A binder for this site on a DNA-binding response regulator from Bacillota faced two chemical demands: covering an exposed patch of aromatic and aliphatic side chains, and accommodating the charged and polar groups around it. All structures and outcomes described here were computed, so each verdict reflects a predicted interface and not a measured affinity.

Target sequence: MRKMVLDMQSGIHAHNMERMLMQKLEDYQVVISESPDSTAEWCKVHSPDVLLMEVKAYSPWMFSERMEIREKLRQSNPDCRIILFVDDESDYDLTEHVRQAKREGLIDAFLFGSVSENYFASVVDSV

Starting minibinder sequence: SRPRFPPQRLIDALAEGSAVDLLLEMGEQIEEMAKGFSPEHRAELERLREENRPKVEARRAAQ

A model of the two together, with the target as the first chain:
């Protein structure tokens, strides 16, 4: 059984993603974080294998704020893999930040909103 | 340890008709995911890359 904490800007999108992951990946559990402020504590409580966080160009989902959560997880949950998700990949500066973070090893993978469910599930399985 | 990554799922995702977008935007991540592929799976991935290379290069040049 693998567990994910999911931190998305939209609750509707979070629940849709939860349903897709549970359909595509057997023996998977998803816990949805209510806000960025609670995400690090939810990871301490739930001990997830994966944290998936959406990144926006505005607070409180900005890249810098997600990196702060990453720093907390490296201390409290050092084995937790981190995936960043960008729904609107037309924002070149944001997507390049995320690609560079992967290149530097700051995160374990990334996903964009346009990818298929098969690709999404493959990335989640790979980390 | 984490579950094994199923190579055929990634290959199927590339065959589904969004290969150009994936290769353009996420090519480095796909290379990393494929490091442990069998020779058969790697050959199939390379075939898909070569098949889409002209379209990827054309899209990159248009940006």
């Amino acid at each position: 059984m693998r567990k994910m904490v999911l931190d998305m800007q939209s609750g509707i999108h979070a629940h849709n993603m939860e349903r897709m992951l549970m359909q595509k990946l057997e023996d998977y559990q998803v816990v949805i974080s209510e806000s960025p402020d609670s995400t690090a504590e939810w990871c301490k409580v739930h001990s997830p294998d994966v944290l998936l966080m959406e990144v926006k160009a505005y607070s409180p989902w900005m890249f810098s704020e997600r990196m702060e959560i990453r720093e907390k997880l490296r201390q409290s949950n050092p084995d937790c893999r981190i995936i960043l998700f960008v729904d609107d990949e037309s924002d070149y500066d944001l997507t390049e930040h995320v690609r560079q973070a992967k290149r530097e090893g700051l995160i374990d993978a990334f996903l964009f909103g346009s990818v298929s469910e098969n690709y999404f599930a493959s990335v989640v399985d790979s980390v | 340890s984490r579950p094994r990554f199923p190579p055929q799922r990634l290959i199927d995702a590339l065959a589904e008709g969004s290969a150009v977008d994936l290769l353009l935007e996420m090519g480095e991540q796909i290379e990393e995911m494929a490091k442990g592929f069998s020779p058969e799976h790697r050959a199939e991935l390379e075939r898909l890359r070569e098949e889409n290379r002209p379209k990827v290069e054309a899209r990159r040049a248009a940006q």

Target residues are identified as such; all other residues, and all substitutions, belong to the binder.

## Variant 1: p.Glu16Leu

The loop residue Glu16 hydrogen-bonded to target Asn118. With leucine in its place, predicted binding was essentially unchanged, and the starting sequence remained the working design. Leu16 made no lasting contact, while Arg9 gained a hydrogen bond to the backbone of target Lys24. The original bond appeared dispensable, or its loss was offset.

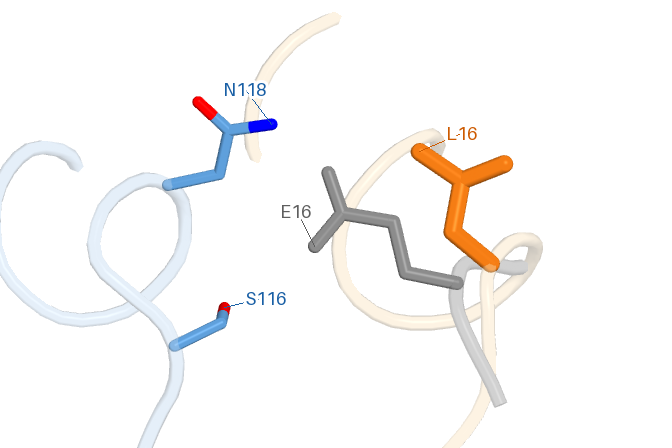
The p.Glu16Leu substitution near target Ser116 and Asn118, with the old side chain gray, the new one orange and target residues blue. Dashes in these pictures mark polar contacts in a single prediction; the discussion ignores those that don't recur across predictions.

## Variant 2: p.Pro6Ser/p.Leu22Ala

Pro6, in the N-terminal loop, grazed target Asp125, and Leu22 in helix 2 lay against target Val115 and Tyr119. Predicted binding was stronger, and this variant became the working design. Ser6 made no stable contact, and Ala22 kept only target Tyr119, which Leu14 now also reached. Arg4 and Arg9 gained hydrogen bonds to the target backbone at Glu26 and Lys24, respectively, although Phe5 and Arg9 lost some packing. The binder may have settled differently, but neither substitution could be credited alone.

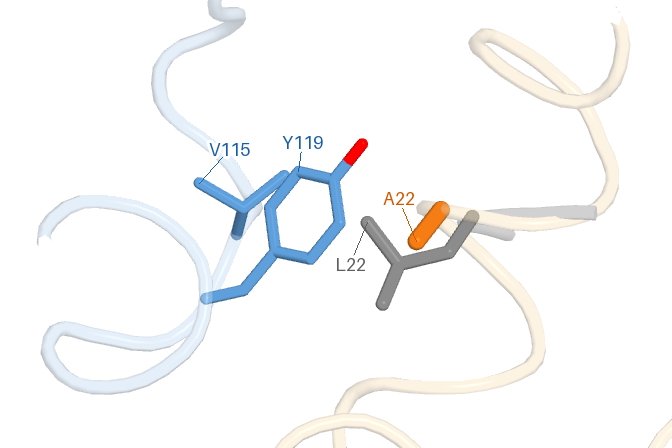
The p.Leu22Ala substitution beside target Val115 and Tyr119.

## Variant 3: p.Ser18Glu

Ser18, in helix 2, hydrogen-bonded to target Ser116. The glutamate variant scored below the working design. Glu18 found no steady partner, suggesting that a long, charged side chain fitted poorly where a small hydroxyl had approached the target.

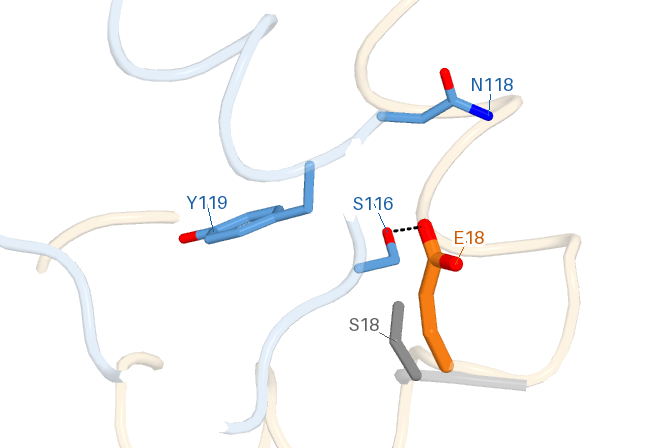
The p.Ser18Glu substitution with target Ser116, Asn118 and Tyr119.

## Variant 4: p.Glu16Ser/p.Met26Tyr/p.Gln29Phe

Glu16 bonded to target Asn118. In helix 2, Met26 covered target Phe110, Phe112, Val115 and Tyr119, while Gln29 touched target Ala109 and hydrogen-bonded to the backbone of target Phe110. Predicted binding was far weaker. The binder could not be placed reliably. Two added rings may have crowded the patch, and phenylalanine could not replace the glutamine's hydrogen bond.

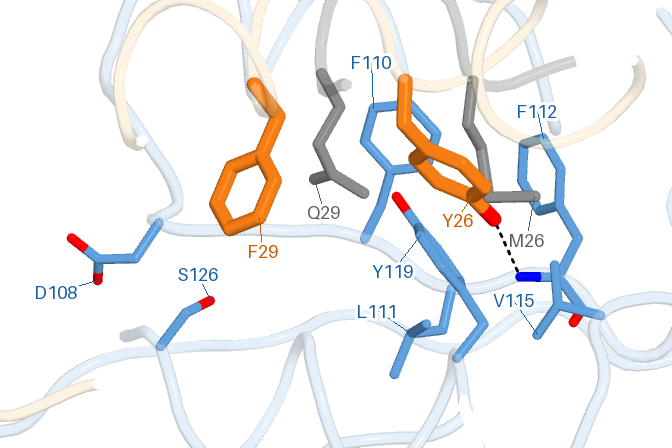
The p.Met26Tyr/p.Gln29Phe substitutions among target residues including Phe110, Phe112, Val115 and Tyr119.

## Variant 5: p.Arg4Leu

From the N-terminal loop, Arg4 hydrogen-bonded to the backbone of target Glu26 and touched target Asp125. The predicted effect of leucine was strongly negative. Leu4 held no contact, and binder Arg2 came close to the like-charged target Arg2. The long, hydrogen-donating arginine had probably anchored this loop.

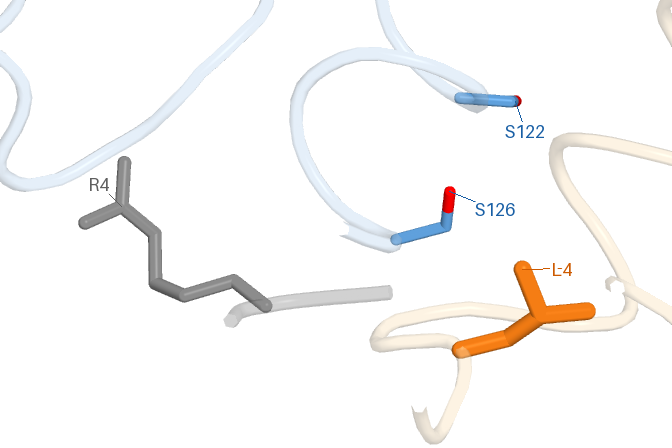
The p.Arg4Leu substitution with target Ser122 and Ser126, the old binder overlaid on the new pose.

## Variant 6: p.Phe5Leu/p.Met26Gln/p.Met33Leu

Phe5 rested on target Ser126, Met26 on the aromatic patch, and Met33 of helix 2 on target Val123 and Ser126. This variant was a much poorer predicted binder. Leu5 still touched target Ser126, Gln26 lost target Val115 but hydrogen-bonded to target Tyr119, and Leu33 made only marginal contact. Arg4 lost its backbone bond, so a disturbed loop was one possible cause.

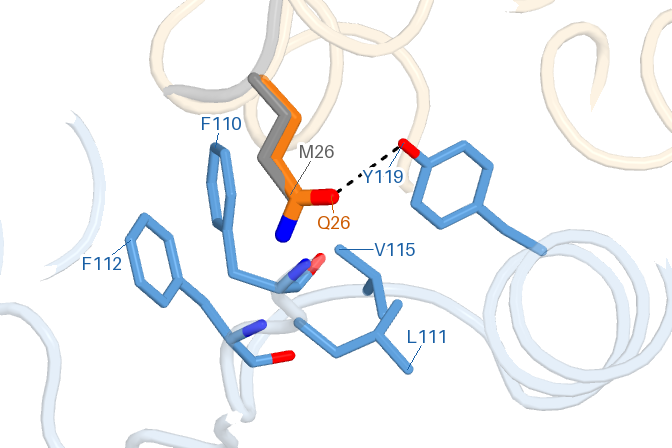
The p.Met26Gln substitution facing target Phe110, Phe112, Val115 and Tyr119.

## Variant 7: p.Ala19Gly/p.Met26Asp/p.Met33Leu

Ala19 in helix 2 had no regular target partner, Met26 covered the aromatic patch, and Met33 met target Val123 and Ser126. Predicted binding was improved, and all three substitutions were carried forward. Asp26 touched target Phe110 and Tyr119, and both Asp26 and Gln29 hydrogen-bonded to that tyrosine. Gly19 stayed out of contact, and Leu33 only brushed the target. A shorter residue 26 may have helped, although its contribution was not isolated.

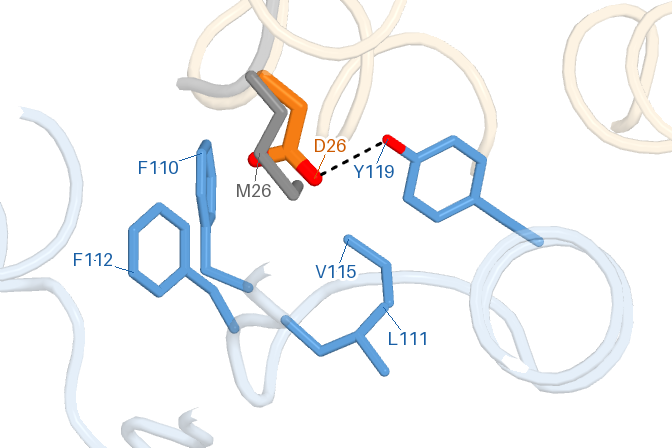
The p.Met26Asp substitution facing target Phe110, Phe112, Val115 and Tyr119.

## Variant 8: p.Ala13His/p.Glu25Ala

Ala13 in helix 1 sat against target Asn118 and Tyr119. Glu25 in helix 2 formed a salt bridge and a backbone hydrogen bond with target Arg99 and touched target Phe112. The variant scored far below the working design. No dependable pose emerged; crowding by histidine, loss of the charge pair, or both could have been responsible.

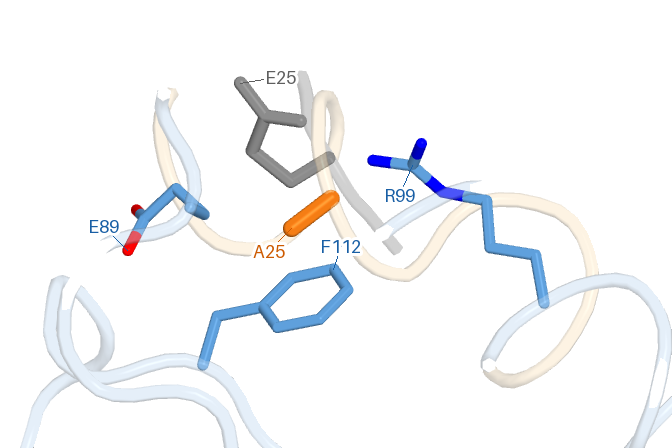
The p.Glu25Ala substitution near target Glu89, Arg99 and Phe112.

## Variant 9: p.Asp21His/p.Leu33Gln

In helix 2, Asp21 contacted target Ser114, and Leu33 skimmed target Val123 and Ser126. Predicted binding was greatly reduced. The binder's placement became uncertain, and these modest contacts did not explain so large an effect.

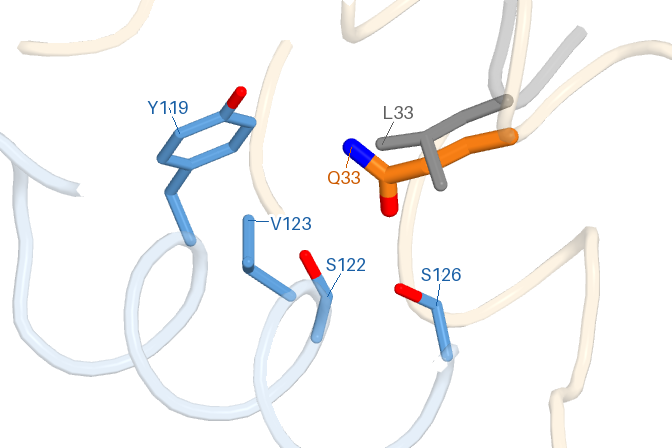
The p.Leu33Gln substitution with target Tyr119, Ser122, Val123 and Ser126.

## Variant 10: p.Leu10Asp

Leu10 in helix 1 packed against target Tyr119. Aspartate made predicted binding much weaker. No reliable complex was obtained, plausibly because a carboxylate is costly to bury against an aromatic ring and cannot supply leucine's nonpolar surface.

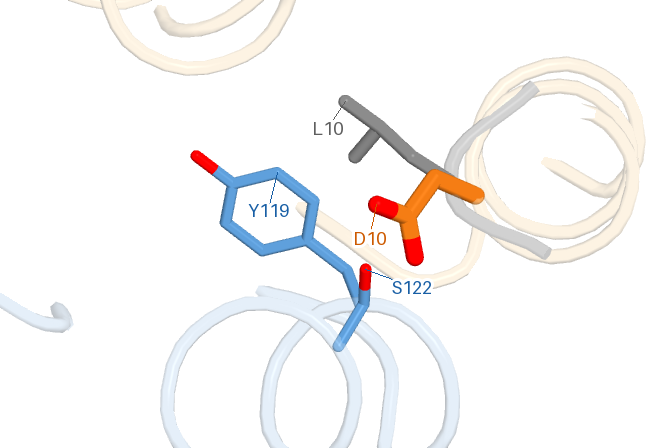
The p.Leu10Asp substitution near target Tyr119 and Ser122, with the variant overlaid on the earlier design's pose.

## Variant 11: p.Leu23Phe/p.Gly27Leu/p.Arg42Lys

Leu23 and Gly27 in helix 2, and Arg42 in helix 3, had no persistent target contacts. The predicted effect was negative. The replacements made none either, so contacts offered no explanation; added bulk may have altered packing within the binder.

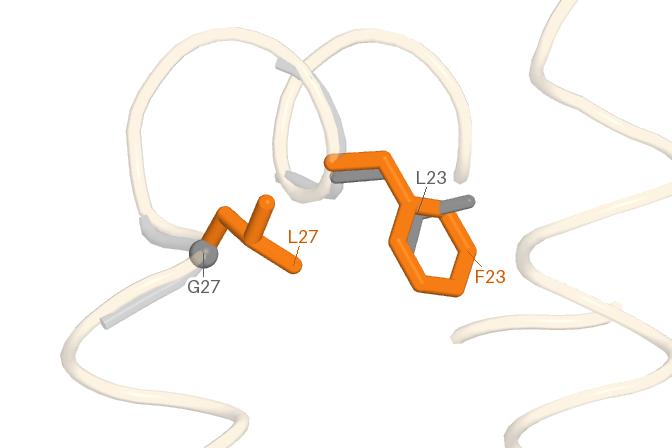
The p.Leu23Phe/p.Gly27Leu substitutions, with no target residue near enough to be drawn.

## Variant 12: p.Phe5Trp/p.Ala22Val/p.Glu28Asp

Phe5 touched target Ser126, Ala22 touched target Tyr119, and Glu28 in helix 2 formed a salt bridge with target Arg103. The combination was a far poorer predicted binder. Trp5 added a backbone hydrogen bond with target Asp125, and Val22 reached target Val115. However, the shorter Asp28 lost the salt bridge, and Arg4 and Arg9 lost their bonds to the target backbone. These losses probably outweighed the gains.

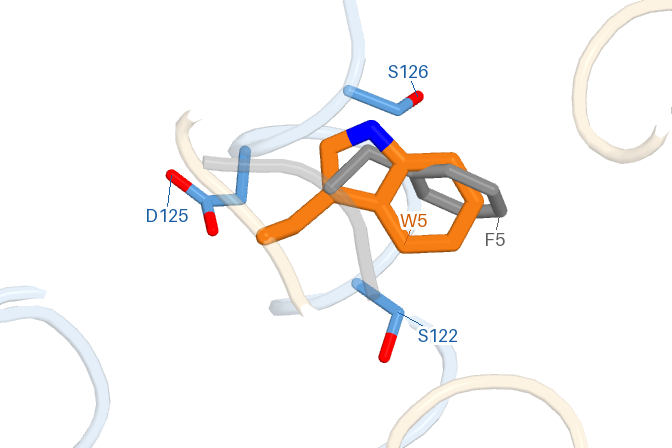
The p.Phe5Trp substitution beside target Ser122, Asp125 and Ser126.

## Variant 13: p.Phe5Leu

Phe5, which lay on target Ser126, was now replaced alone. Predicted binding was sharply reduced. The pose was unresolved, suggesting that the ring mattered more than its limited contact implied, perhaps by positioning the loop. This substitution might also have accounted for variant 6.

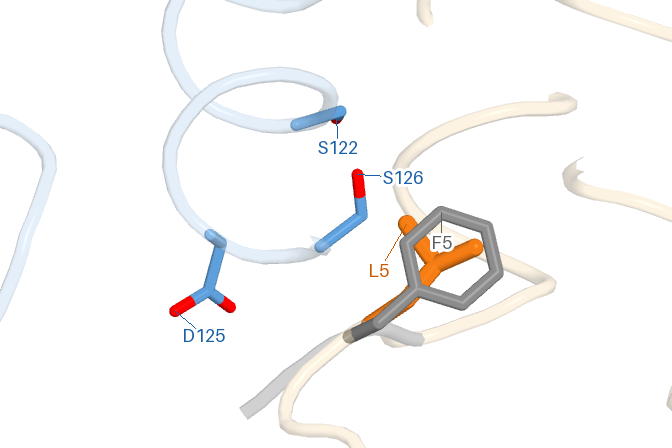
The p.Phe5Leu substitution beside target Ser122, Asp125 and Ser126.

## Variant 14: p.Ser18Ile

By this stage, Ser18 only grazed target Ser116. The isoleucine variant scored far below the working design. Ile18 brushed target Ser114 and Ser116, while Leu14 left target Tyr119, Asp21 left target Ser114, and Glu25 lost its backbone bond to target Arg99. Asp26 gained a salt bridge to that arginine, and Phe5 reached target Ser122. The branched side chain apparently shifted the binder unfavorably.

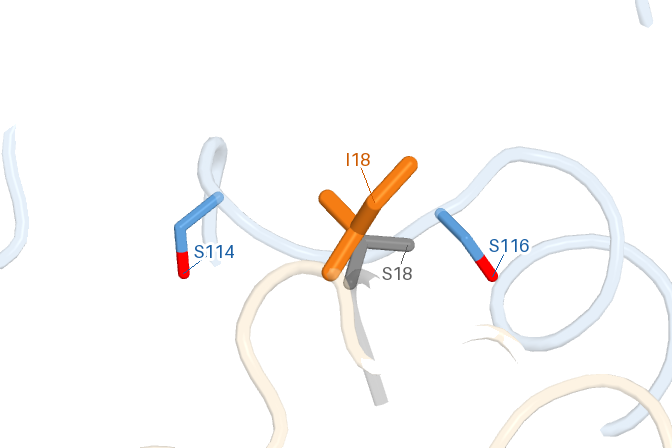
The p.Ser18Ile substitution near target Ser114 and Ser116.

## Variant 15: p.Leu14Ile/p.Ser18Gln/p.Glu32Tyr

Leu14 in helix 1 contacted target Tyr119, Ser18 skimmed target Ser116, and Glu32 in helix 2 paired with target Lys102. The predicted effect was strongly negative. No trustworthy pose was available. Removing the salt bridge and enlarging residue 18 were both plausible causes, but the substitutions could not be separated.

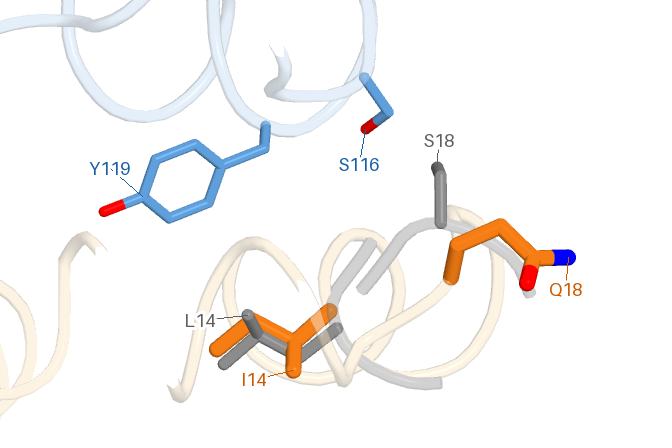
The p.Leu14Ile/p.Ser18Gln substitutions with target Ser116 and Tyr119.

## Variant 16: p.Asp26Ser

Asp26 lay against target Phe110 and Tyr119, hydrogen-bonding to the latter. The serine variant scored above the working design and replaced it. Ser26 touched only target Phe110, and neither it nor Gln29 bonded to target Tyr119. Removing a charge from the aromatic patch, while keeping the side chain small, was probably worth more than those hydrogen bonds.

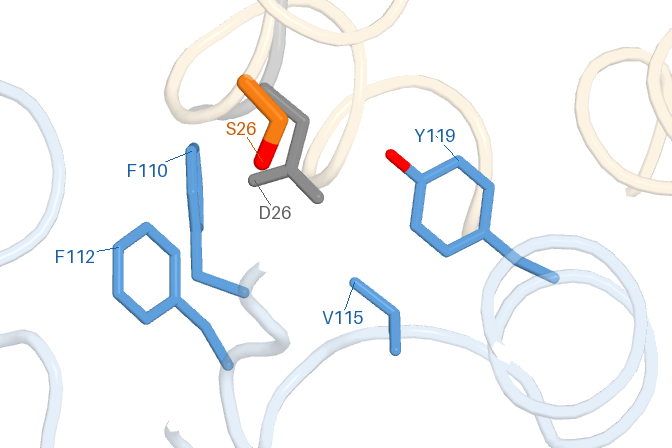
The p.Asp26Ser substitution facing target Phe110, Phe112, Val115 and Tyr119.

## Variant 17: p.Glu16Lys/p.Ser26Glu/p.Glu28Asp

Glu16 hydrogen-bonded to target Ser116 and Asn118, Ser26 touched target Phe110, and Glu28 paired with target Arg103. Predicted binding was much weaker. Lys16 lost contact, whereas Asp28 kept the salt bridge. Glu26 spread across the patch, bonding to target Tyr119 and the backbone of target Phe112, and Glu25 met target Glu89. Burying a charge again may have been costly, though the other substitutions could have contributed.

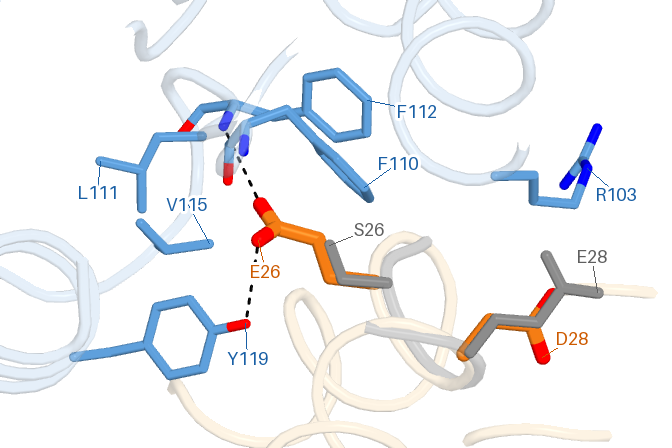
The p.Ser26Glu/p.Glu28Asp substitutions among target residues including Arg103, Phe110, Phe112 and Tyr119.

## Variant 18: p.Leu10Phe/p.Asp21Ser

Leu10 contacted target Tyr119 and Ser122, and Asp21 contacted target Ser114. Predicted binding was about the same, and the working design was retained. Phe10 kept both partners, while Ser21 made only glancing contacts. Phe5 gained packing, but Arg4 lost its hydrogen bond and salt bridge, and Ile30 left target Tyr119. Gains and losses may have balanced, with position 10 tolerating another hydrophobic residue.

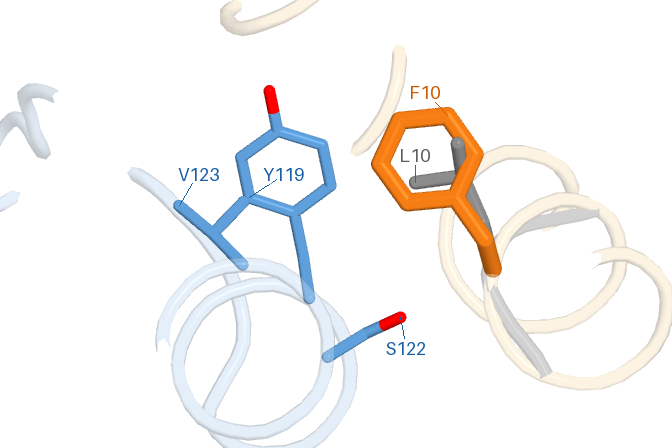
The p.Leu10Phe substitution beside target Tyr119, Ser122 and Val123.

## The resulting design and the target's preferences

Variant 16 was the best design overall and scored far above the start, with a confidently modelled interface. It carried p.Pro6Ser/p.Ala19Gly/p.Leu22Ala/p.Met26Ser/p.Met33Leu.

Final sequence: SRPRFSPQRLIDALAEGSGVDALLESGEQIEELAKGFSPEHRAELERLREENRPKVEARRAAQ

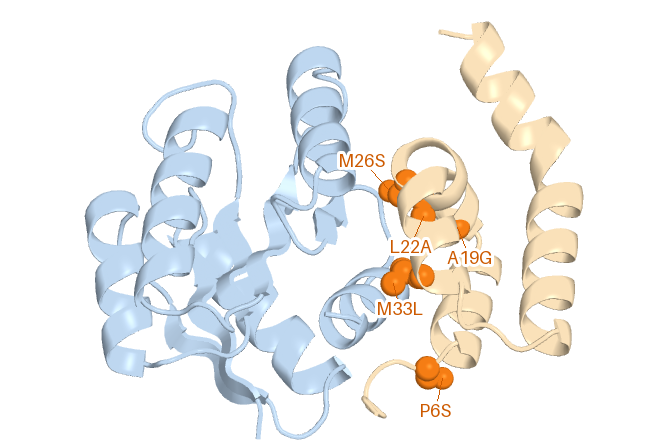
The final complex, with the target pale blue, the binder pale orange and side chains that differ from the start as orange spheres.

The predictions favored nonpolar cover for target Tyr119, supplied by Leu10, Ala13, Leu14, Ala22 and Ile30, with a small, neutral residue 26 against target Phe110. They also favored phenylalanine at position 5, serine at 18, and arginine at 4, which joined Arg9 in engaging target Asp125 and the target backbone. Gln29 bonded to the backbone of target Phe110, and Glu25, Glu28 and Glu32 paired with target Arg99, Arg103 and Lys102, respectively, although none of these four positions was varied alone.

The predictions disfavored a negative charge at position 10, aspartate relative to serine at 26, larger residues at 18, and the replacements tried for Arg4 and Phe5. Added bulk at positions 13, 23, 27 and 29 was also suspect, but only on the evidence of combined substitutions.